# Minibinder edits against a Nonlabens thioredoxin domain-containing protein

The site on this target, a thioredoxin domain-containing protein from Nonlabens, is charged and offers little hydrophobic surface. A helical stretch crowded with glutamates lies beside a segment that presents glycines, a lysine and another glutamate. A binder has to compete with water for these polar groups. All structures here are computed, and every statement about binding rests on a prediction for the interface, not on a measurement.

Target sequence: MKNLLFVTLIFSFAFAKAQTSLPEITLKNLDGKEISLATLSDDKTVVVSLWATWCVPCIRELDTIAEVYEEMQEEINFELVAISVDDSRSTRRVKPAVMGKGWEYTVLLDPNNDVRRHLGNPNVPLTLIIKNGVIVYRHSSFTPGAEDELFDKFKELAG

Starting binder: LLKLIQKIYRKLKRYMRNPMPQFVLQRLMRRLQRLLRRLNKKQNQSGNKKDRKKIRKLKKMVRMLMRKLRQLMRQQQRRQRRRRRRRRRRRRR

Here is the predicted structure of the unmutated complex.
């Protein structure tokens, strides 16, 4: 009995550690350039948004952020990296969708859903704040108004 | 603020070369309007003559960008109306 309890605790602790960072992989951006996830937050806070072209609340949230994104970047040293969870059937829709929205985000493609799987297969939208390679904040946004909590967290991390 | 104005200027130049939907252009207009409001507030709070002169220069730049954007929005609307009129005329004939 004592050894089973220790194994269970070790398992839980290891799982929690795996959820504190992004996987050490590369993803392609919209132009086909490979971008390493391991170095995204080396010199700035990074906001990662998991989204898809079929996710209406994701798009609503990203459109809302787009309204003030560059103004926020003036005050806060951060970059938003939008990682598409569109799979092989829909990943080709990502670039036209981004271009049609006039978003200035860095957009990465994850058609194999390696990032989502690494994080325990969360639903989209999912927003992470990453500092020095560590996930310091995780937020699921699925209702109107949830963006206010996210904006407040952005301000907190800048201050 | 100058850095933000410069970013908006570069974005407007891209939109002049590559037409964007009206809602994207309207988003940029709202950003310029907010920036102008921020500059007005800073000017009212400034007690330094040198700072007020800098703010007036920045406001002039913002107003110029708003004017150029407004012209772009009108130009795109006129082109869309002409294309629709040409399509209707071809279908009638």
């Amino acid at each position: 009995m004592k050894n089973l309890l220790f194994v269970t605790l070790i398992f839980s602790f290891a799982f929690a550690k795996a959820q504190t960072s992004l996987p050490e992989i590369t993803l392609k951006n919209l132009d086909g350039k490979e971008i390493s996830l391991a170095t995204l937050s080396d010199d700035k806070t990074v906001v990662v948004s998991l989204w898809a072209t079929w996710c209406v609340p994701c798009i609503r949230e990203l459109d809302t952020i787009a309204e003030v994104y560059e103004e926020m970047q003036e005050e806060i040293n951060f970059e938003l990296v939008a990682i598409s969870v569109d799979d092989s059937r829909s990943t080709r829709r990502v670039k036209p969708a981004v271009m049609g929205k006039g978003w200035e985000y860095t957009v990465l493609l994850d058609p194999n859903n390696d990032v989502r799987r690494h994080l325990g297969n969360p639903n989209v939208p999912l927003t992470l704040i990453i500092k020095n390679g560590v996930i310091v904040y995780r937020h699921s946004s699925f209702t109107p108004g949830a963006e206010d909590e996210l904006f407040d967290k952005f301000k907190e991390l800048a201050g | 603020l100058l850095k933000l104005i410069q970013k908006i200027y570069r974005k407007l130049k891209r939109y002049m070369r590559n037409p964007m939907p009206q809602f994207v252009l309207q988003r940029l207009m709202r950003r310029l309007q907010r920036l102008l409001r921020r500059l007005n507030k800073k000017q009212n709070q400034s007690g330094n003559k040198k700072d007020r002169k800098k703010i007036r220069k920045l406001k002039k730049m913002v107003r110029m960008l708003m004017r150029k954007l407004r012209q772009l929005m009108r130009q795109q609307q006129r082109r869309q109306r002409r294309r629709r009129r040409r399509r209707r005329r071809r279908r009638r004939r």

On the binder's first helix, Leu4 rests against target Glu74, Lys11 pairs with Glu70 and Glu104, and Arg14 pairs with Glu104. On its second helix, Phe23 and Val24 lie against target Lys101, while Arg27 lies over Ala66 and Glu67 and hydrogen-bonds to the backbone of Lys101 and Gly102. Binder Arg30, Arg31, Arg34 and Arg38 form salt bridges along the target's row of Glu67, Glu70, Glu71 and Glu74.

Edits always refer to the binder. Each variant is made from, and compared with, the working design, meaning the best so far.

1. R14H/P21N/R31Y comes out behind in the prediction. Binder His14 loses the salt bridge to target Glu104, and Tyr31 trades the one to Glu70 for packing against Glu71 and a hydrogen bond to Glu74. Binder Asn21 gains hydrogen bonds to the backbone of target Met99 and Gly100, and Tyr15 gains one to Glu104, where Lys11 stops packing. The new neutral contacts probably fail to repay the lost charge pairs.

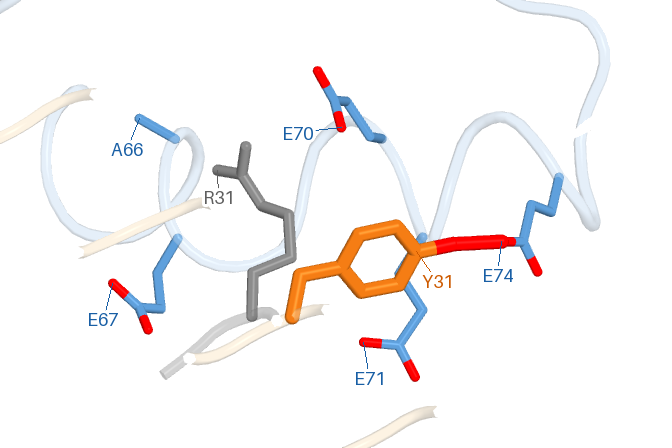
R31Y near target Glu70, Glu71 and Glu74, with the old side chain gray, the new one orange and target residues blue. The close-ups each come from a single predicted structure, whose polar contacts are dashed; some don't hold up in repeat predictions, and the text doesn't count them.

2. P21A/Q45E/Q77R leaves predicted binding about the same. Binder Pro21, in a loop, only grazes target Gly100, and alanine gives up that touch. Positions 45 and 77, on the second and third helices, have no lasting contact before or after. The edits are not kept.

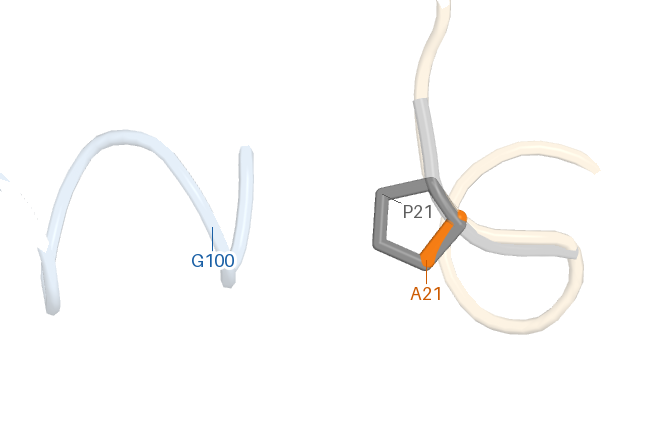
P21A beside target Gly100.

3. For R10A/N18F/K53R, the predicted effect is neutral. These positions, in the first helix, the following loop and the third helix, do not engage the target with either side chain, which plausibly explains the tolerance. The starting binder remains the working design.

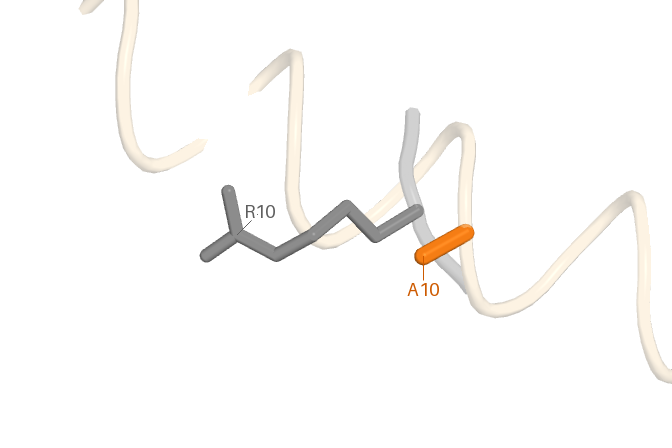
R10A, with no target residue close enough to draw.

4. L4Y/R27K/R38V is expected to be a much weaker binder. No reliable placement on the target emerges, so only the old contacts offer clues. Tyrosine adds bulk where binder Leu4 meets target Glu74, and valine cannot replace Arg38's salt bridge to that residue. Lys27 keeps the charge but lacks the branched guanidinium that can bond to the backbone of target Lys101 and Gly102 together.

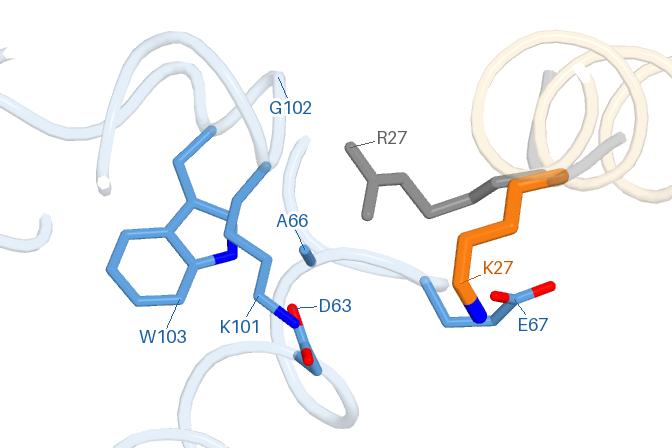
R27K laid onto the working design's pose, near target Asp63, Ala66, Glu67, Lys101 and Gly102.

5. L1M/K11Q/R31Q is predicted to boost binding. At the binder's tip, Met1 gains a hydrogen bond from its backbone to target Glu74. Gln11 and Gln31 give up their salt bridges and both hydrogen-bond to target Glu70, with Gln11 still resting against Glu104. Binder Lys7 also picks up a hydrogen bond to target Gln73. Neutral amides thus seem workable around Glu70, though no single edit can take the credit. All three enter the working design.

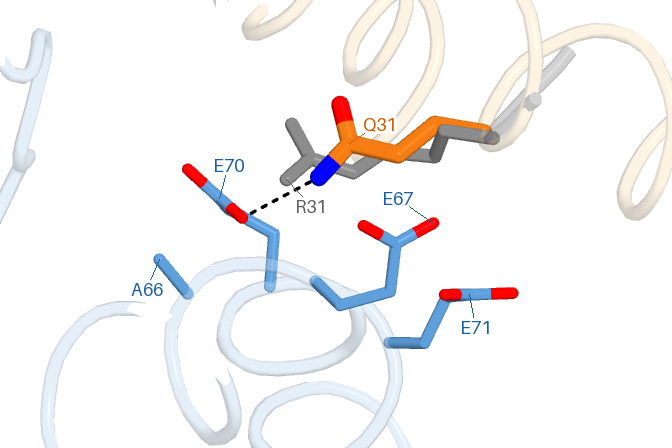
R31Q among target Ala66, Glu67, Glu70 and Glu71.

6. The predicted effect of Q31R/N44R/Q71V is negative. The restored binder Arg31 does not recover its salt bridge to target Glu70, instead bonding to the backbone of Ala66 and leaning on Glu71. Binder positions 44 and 71 stay out of contact. Losing Gln31's hydrogen bond to Glu70 may be the cost, although indirect effects of the other edits are possible.

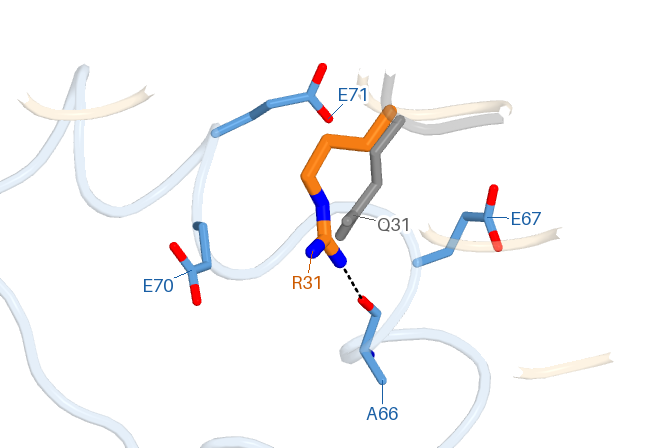
Q31R with target Ala66, Glu67, Glu70 and Glu71.

7. M1Y/K7F/R34I is predicted to diminish binding sharply. The complex is too uncertain to read. In the working design, binder Arg34 bridges target Glu67 and Glu71 and bonds to the Glu67 backbone, while Lys7 bonds to Gln73. Isoleucine and phenylalanine side chains can do none of this, a likely reason for the drop. Met1 binds through its backbone, so the part played by tyrosine is harder to judge.

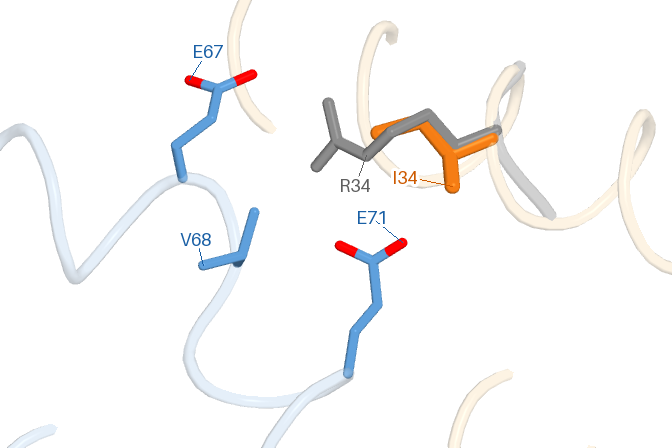
R34I overlaid on the working design's pose, beside target Glu67, Val68 and Glu71.

8. N18F/Q22M/Q31R is expected to be a weaker binder. Here binder Arg31 replaces glutamine's hydrogen bond with a salt bridge to target Glu70 and also reaches the Ala66 backbone. Positions 18 and 22 make no sustained contact in either form. These contacts do not explain the decline.

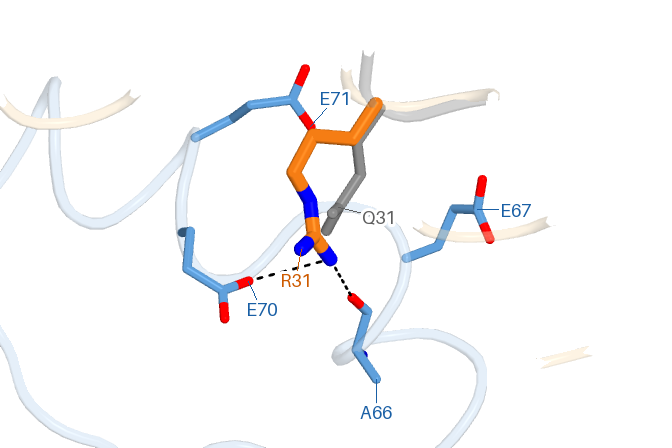
Q31R and neighboring target residues Ala66, Glu67, Glu70 and Glu71.

9. With M1N/Q11H/F23E, the predicted effect is strongly negative. The variant has no dependable bound arrangement. Glu23 removes the binder ring that covers target Lys101 and brings negative charge toward an acidic surface. His11 may be too short or rigid to copy glutamine's contacts with target Glu70 and Glu104, and Asn1 alters the residue that meets Glu74. Any of these could contribute.

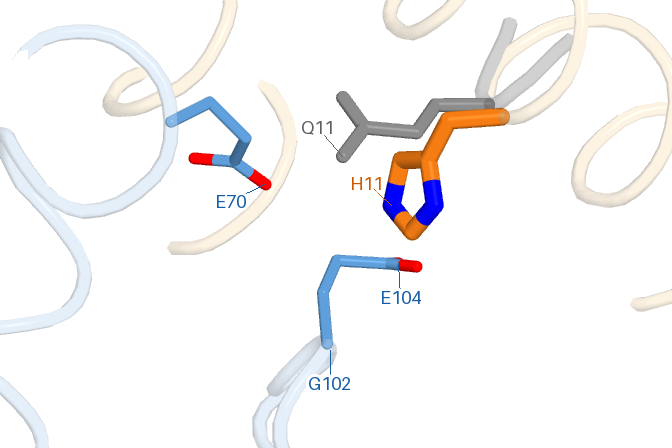
Q11H laid onto the working design's pose, near target Glu70, Gly102 and Glu104.

10. L4Y/Q11R/Q31L comes out far behind in the prediction. Its new contacts cannot be assigned with confidence. In the working design, binder Leu4 nestles against target Glu70, Glu71 and Glu74, where tyrosine may be too large. Leu31 cannot hydrogen-bond to target Glu70 as glutamine does. Arg11 looks suited to the nearby acids, but any benefit is hidden in this combination.

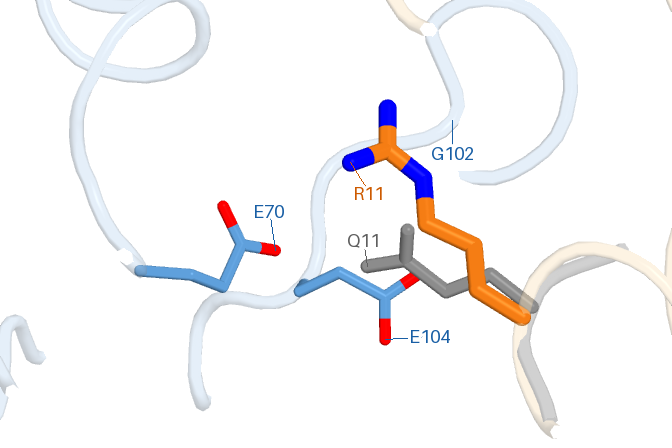
Q11R superposed on the working design's pose, with target Glu70, Gly102 and Glu104.

11. L4F/M20L/Q31M is predicted to diminish binding greatly. Again no trustworthy pose results. An aromatic ring replaces binder Leu4 against the target glutamates, and nonpolar Met31 removes a hydrogen-bond donor for target Glu70. Binder Met20, in the loop, only brushes target Met99 and Gly102, so its replacement seems a less likely cause, unless it reshapes the loop.

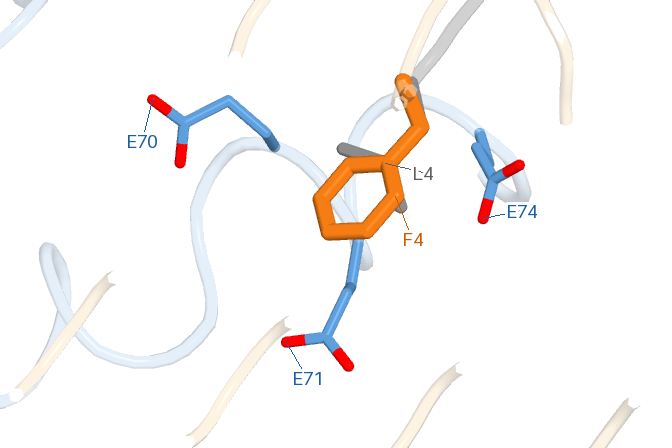
L4F placed on the working design's pose, beside target Glu70, Glu71 and Glu74.

12. P21R/F23W/V24Y is expected to be a far weaker binder. Binder Arg21, like proline, only skims target Gly100. Trp23 covers target Gly100 as well as Lys101, while Tyr24 keeps valine's contact with Gly102 but loses Lys101. Elsewhere, binder Met1 loses its bond to Glu74, Lys7 settles against Glu70 and Arg38 gains a salt bridge to Glu71. The larger rings may shift how the helices sit, but the contacts hardly account for so large a drop.

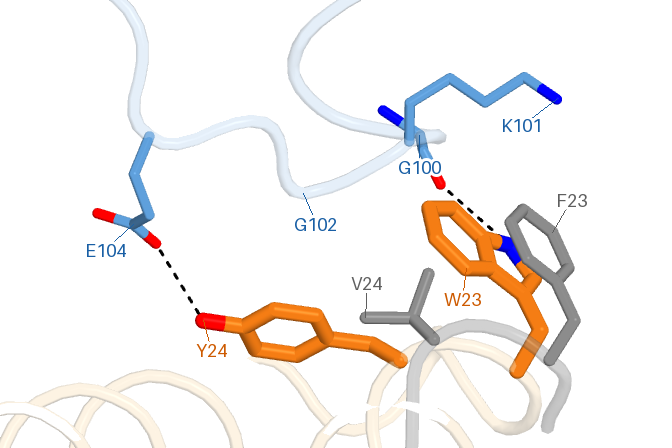
V24Y and F23W near target Gly100, Lys101, Gly102 and Glu104.

13. For L4Y/F23Y/Q31M, the predicted effect is large and negative. The binder's position on the target is unresolved. Tyr23 adds a hydroxyl to the ring that meets target Lys101. As in variants 10 and 11, an aromatic at binder position 4 accompanies a nonpolar residue at 31, so possible crowding near target Glu74 cannot be separated from the loss of a polar partner for Glu70.

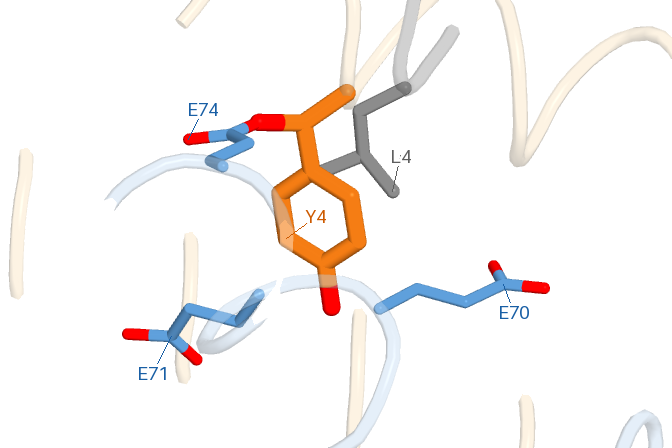
L4Y with target Glu70, Glu71 and Glu74.

14. M1F/Y15H/R30N falls far behind in the prediction. No convincing complex is found. Short, neutral Asn30 cannot preserve binder Arg30's salt bridge to target Glu67, the most evident chemical loss. Binder Tyr15 only lightly touches target Gly102 and Glu104, but replacing it, or placing a ring at position 1 near Glu74, may also matter.

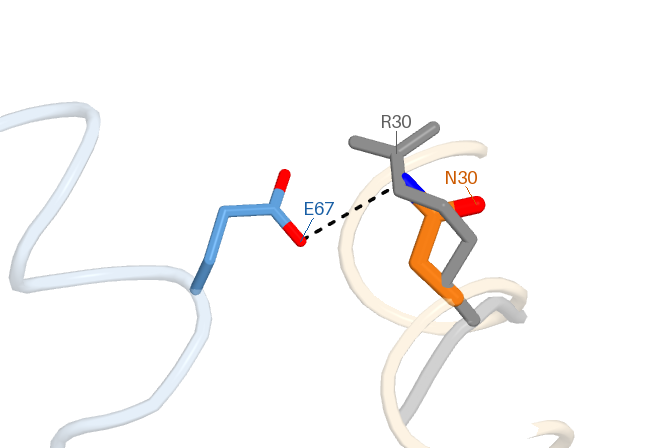
R30N beside target Glu67.

15. I8T/Q22M/Q31R comes out ahead in the prediction. Binder Arg31 now both lies against target Glu70 and forms a salt bridge with it. Binder Lys7 also packs against Glu70, and Gln11 gains a hydrogen bond to target Glu104. Neither Thr8 nor Met22 holds a target contact. Variant 8 shares Q22M/Q31R, so the difference lies in having I8T and lacking N18F. Because N18F appears in the neutral variant 3, an indirect effect of Thr8 on the first helix is plausible. All three edits are kept.

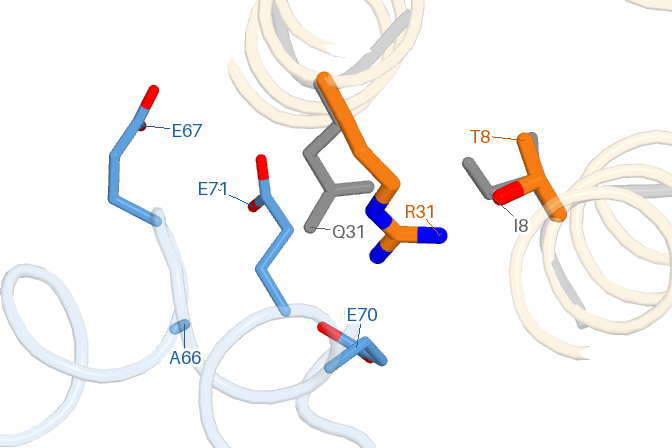
Q31R and I8T, with target Ala66, Glu67, Glu70 and Glu71.

Variant 15 is the best design overall. Its interface is modelled with confidence, and it is expected to be a much stronger binder than the start. Its net edits are L1M/I8T/K11Q/Q22M, with position 31 back at arginine.

Final binder: MLKLIQKTYRQLKRYMRNPMPMFVLQRLMRRLQRLLRRLNKKQNQSGNKKDRKKIRKLKKMVRMLMRKLRQLMRQQQRRQRRRRRRRRRRRRR

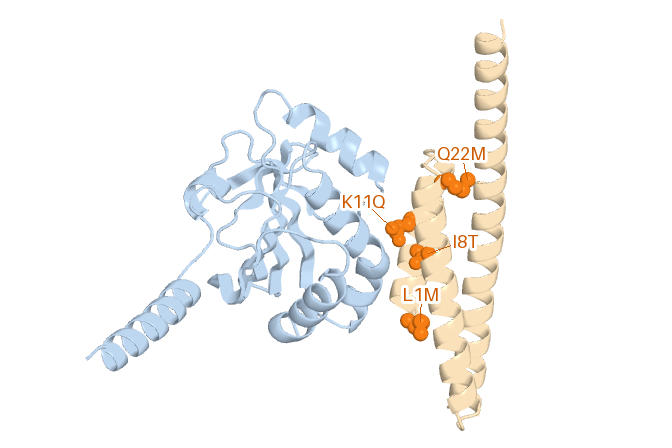
The final complex, with the target pale blue, the binder pale orange and side chains that differ from the start as orange spheres.

## What this target wants from a binder

The predictions favor a row of arginines on the binder's second helix facing the target's acids: Arg27 with Asp63 and the Lys101 backbone, Arg30 with Glu67, Arg34 with Glu67 and Glu71, and Arg38 with Glu74. Position 31 suits a polar partner for target Glu70, either glutamine or arginine depending on the surrounding sequence. Binder Phe23 and Val24 supply nonpolar cover around target Lys101 and Gly102.

On the first helix, the favored design has Leu4 against the target glutamates, Lys7 bonding to Gln73, and Gln11 and Arg14 sharing Glu104. Just before that helix, the Met1 backbone reaches target Glu74.

The predictions disfavor variants with aromatics at binder position 4, nonpolar residues at 31, an acid at 23, larger rings at 23 and 24, or replacements for the arginines at 14, 27, 30, 34 and 38. Each of these edits comes with others, so the cautions apply most firmly to the combinations tried.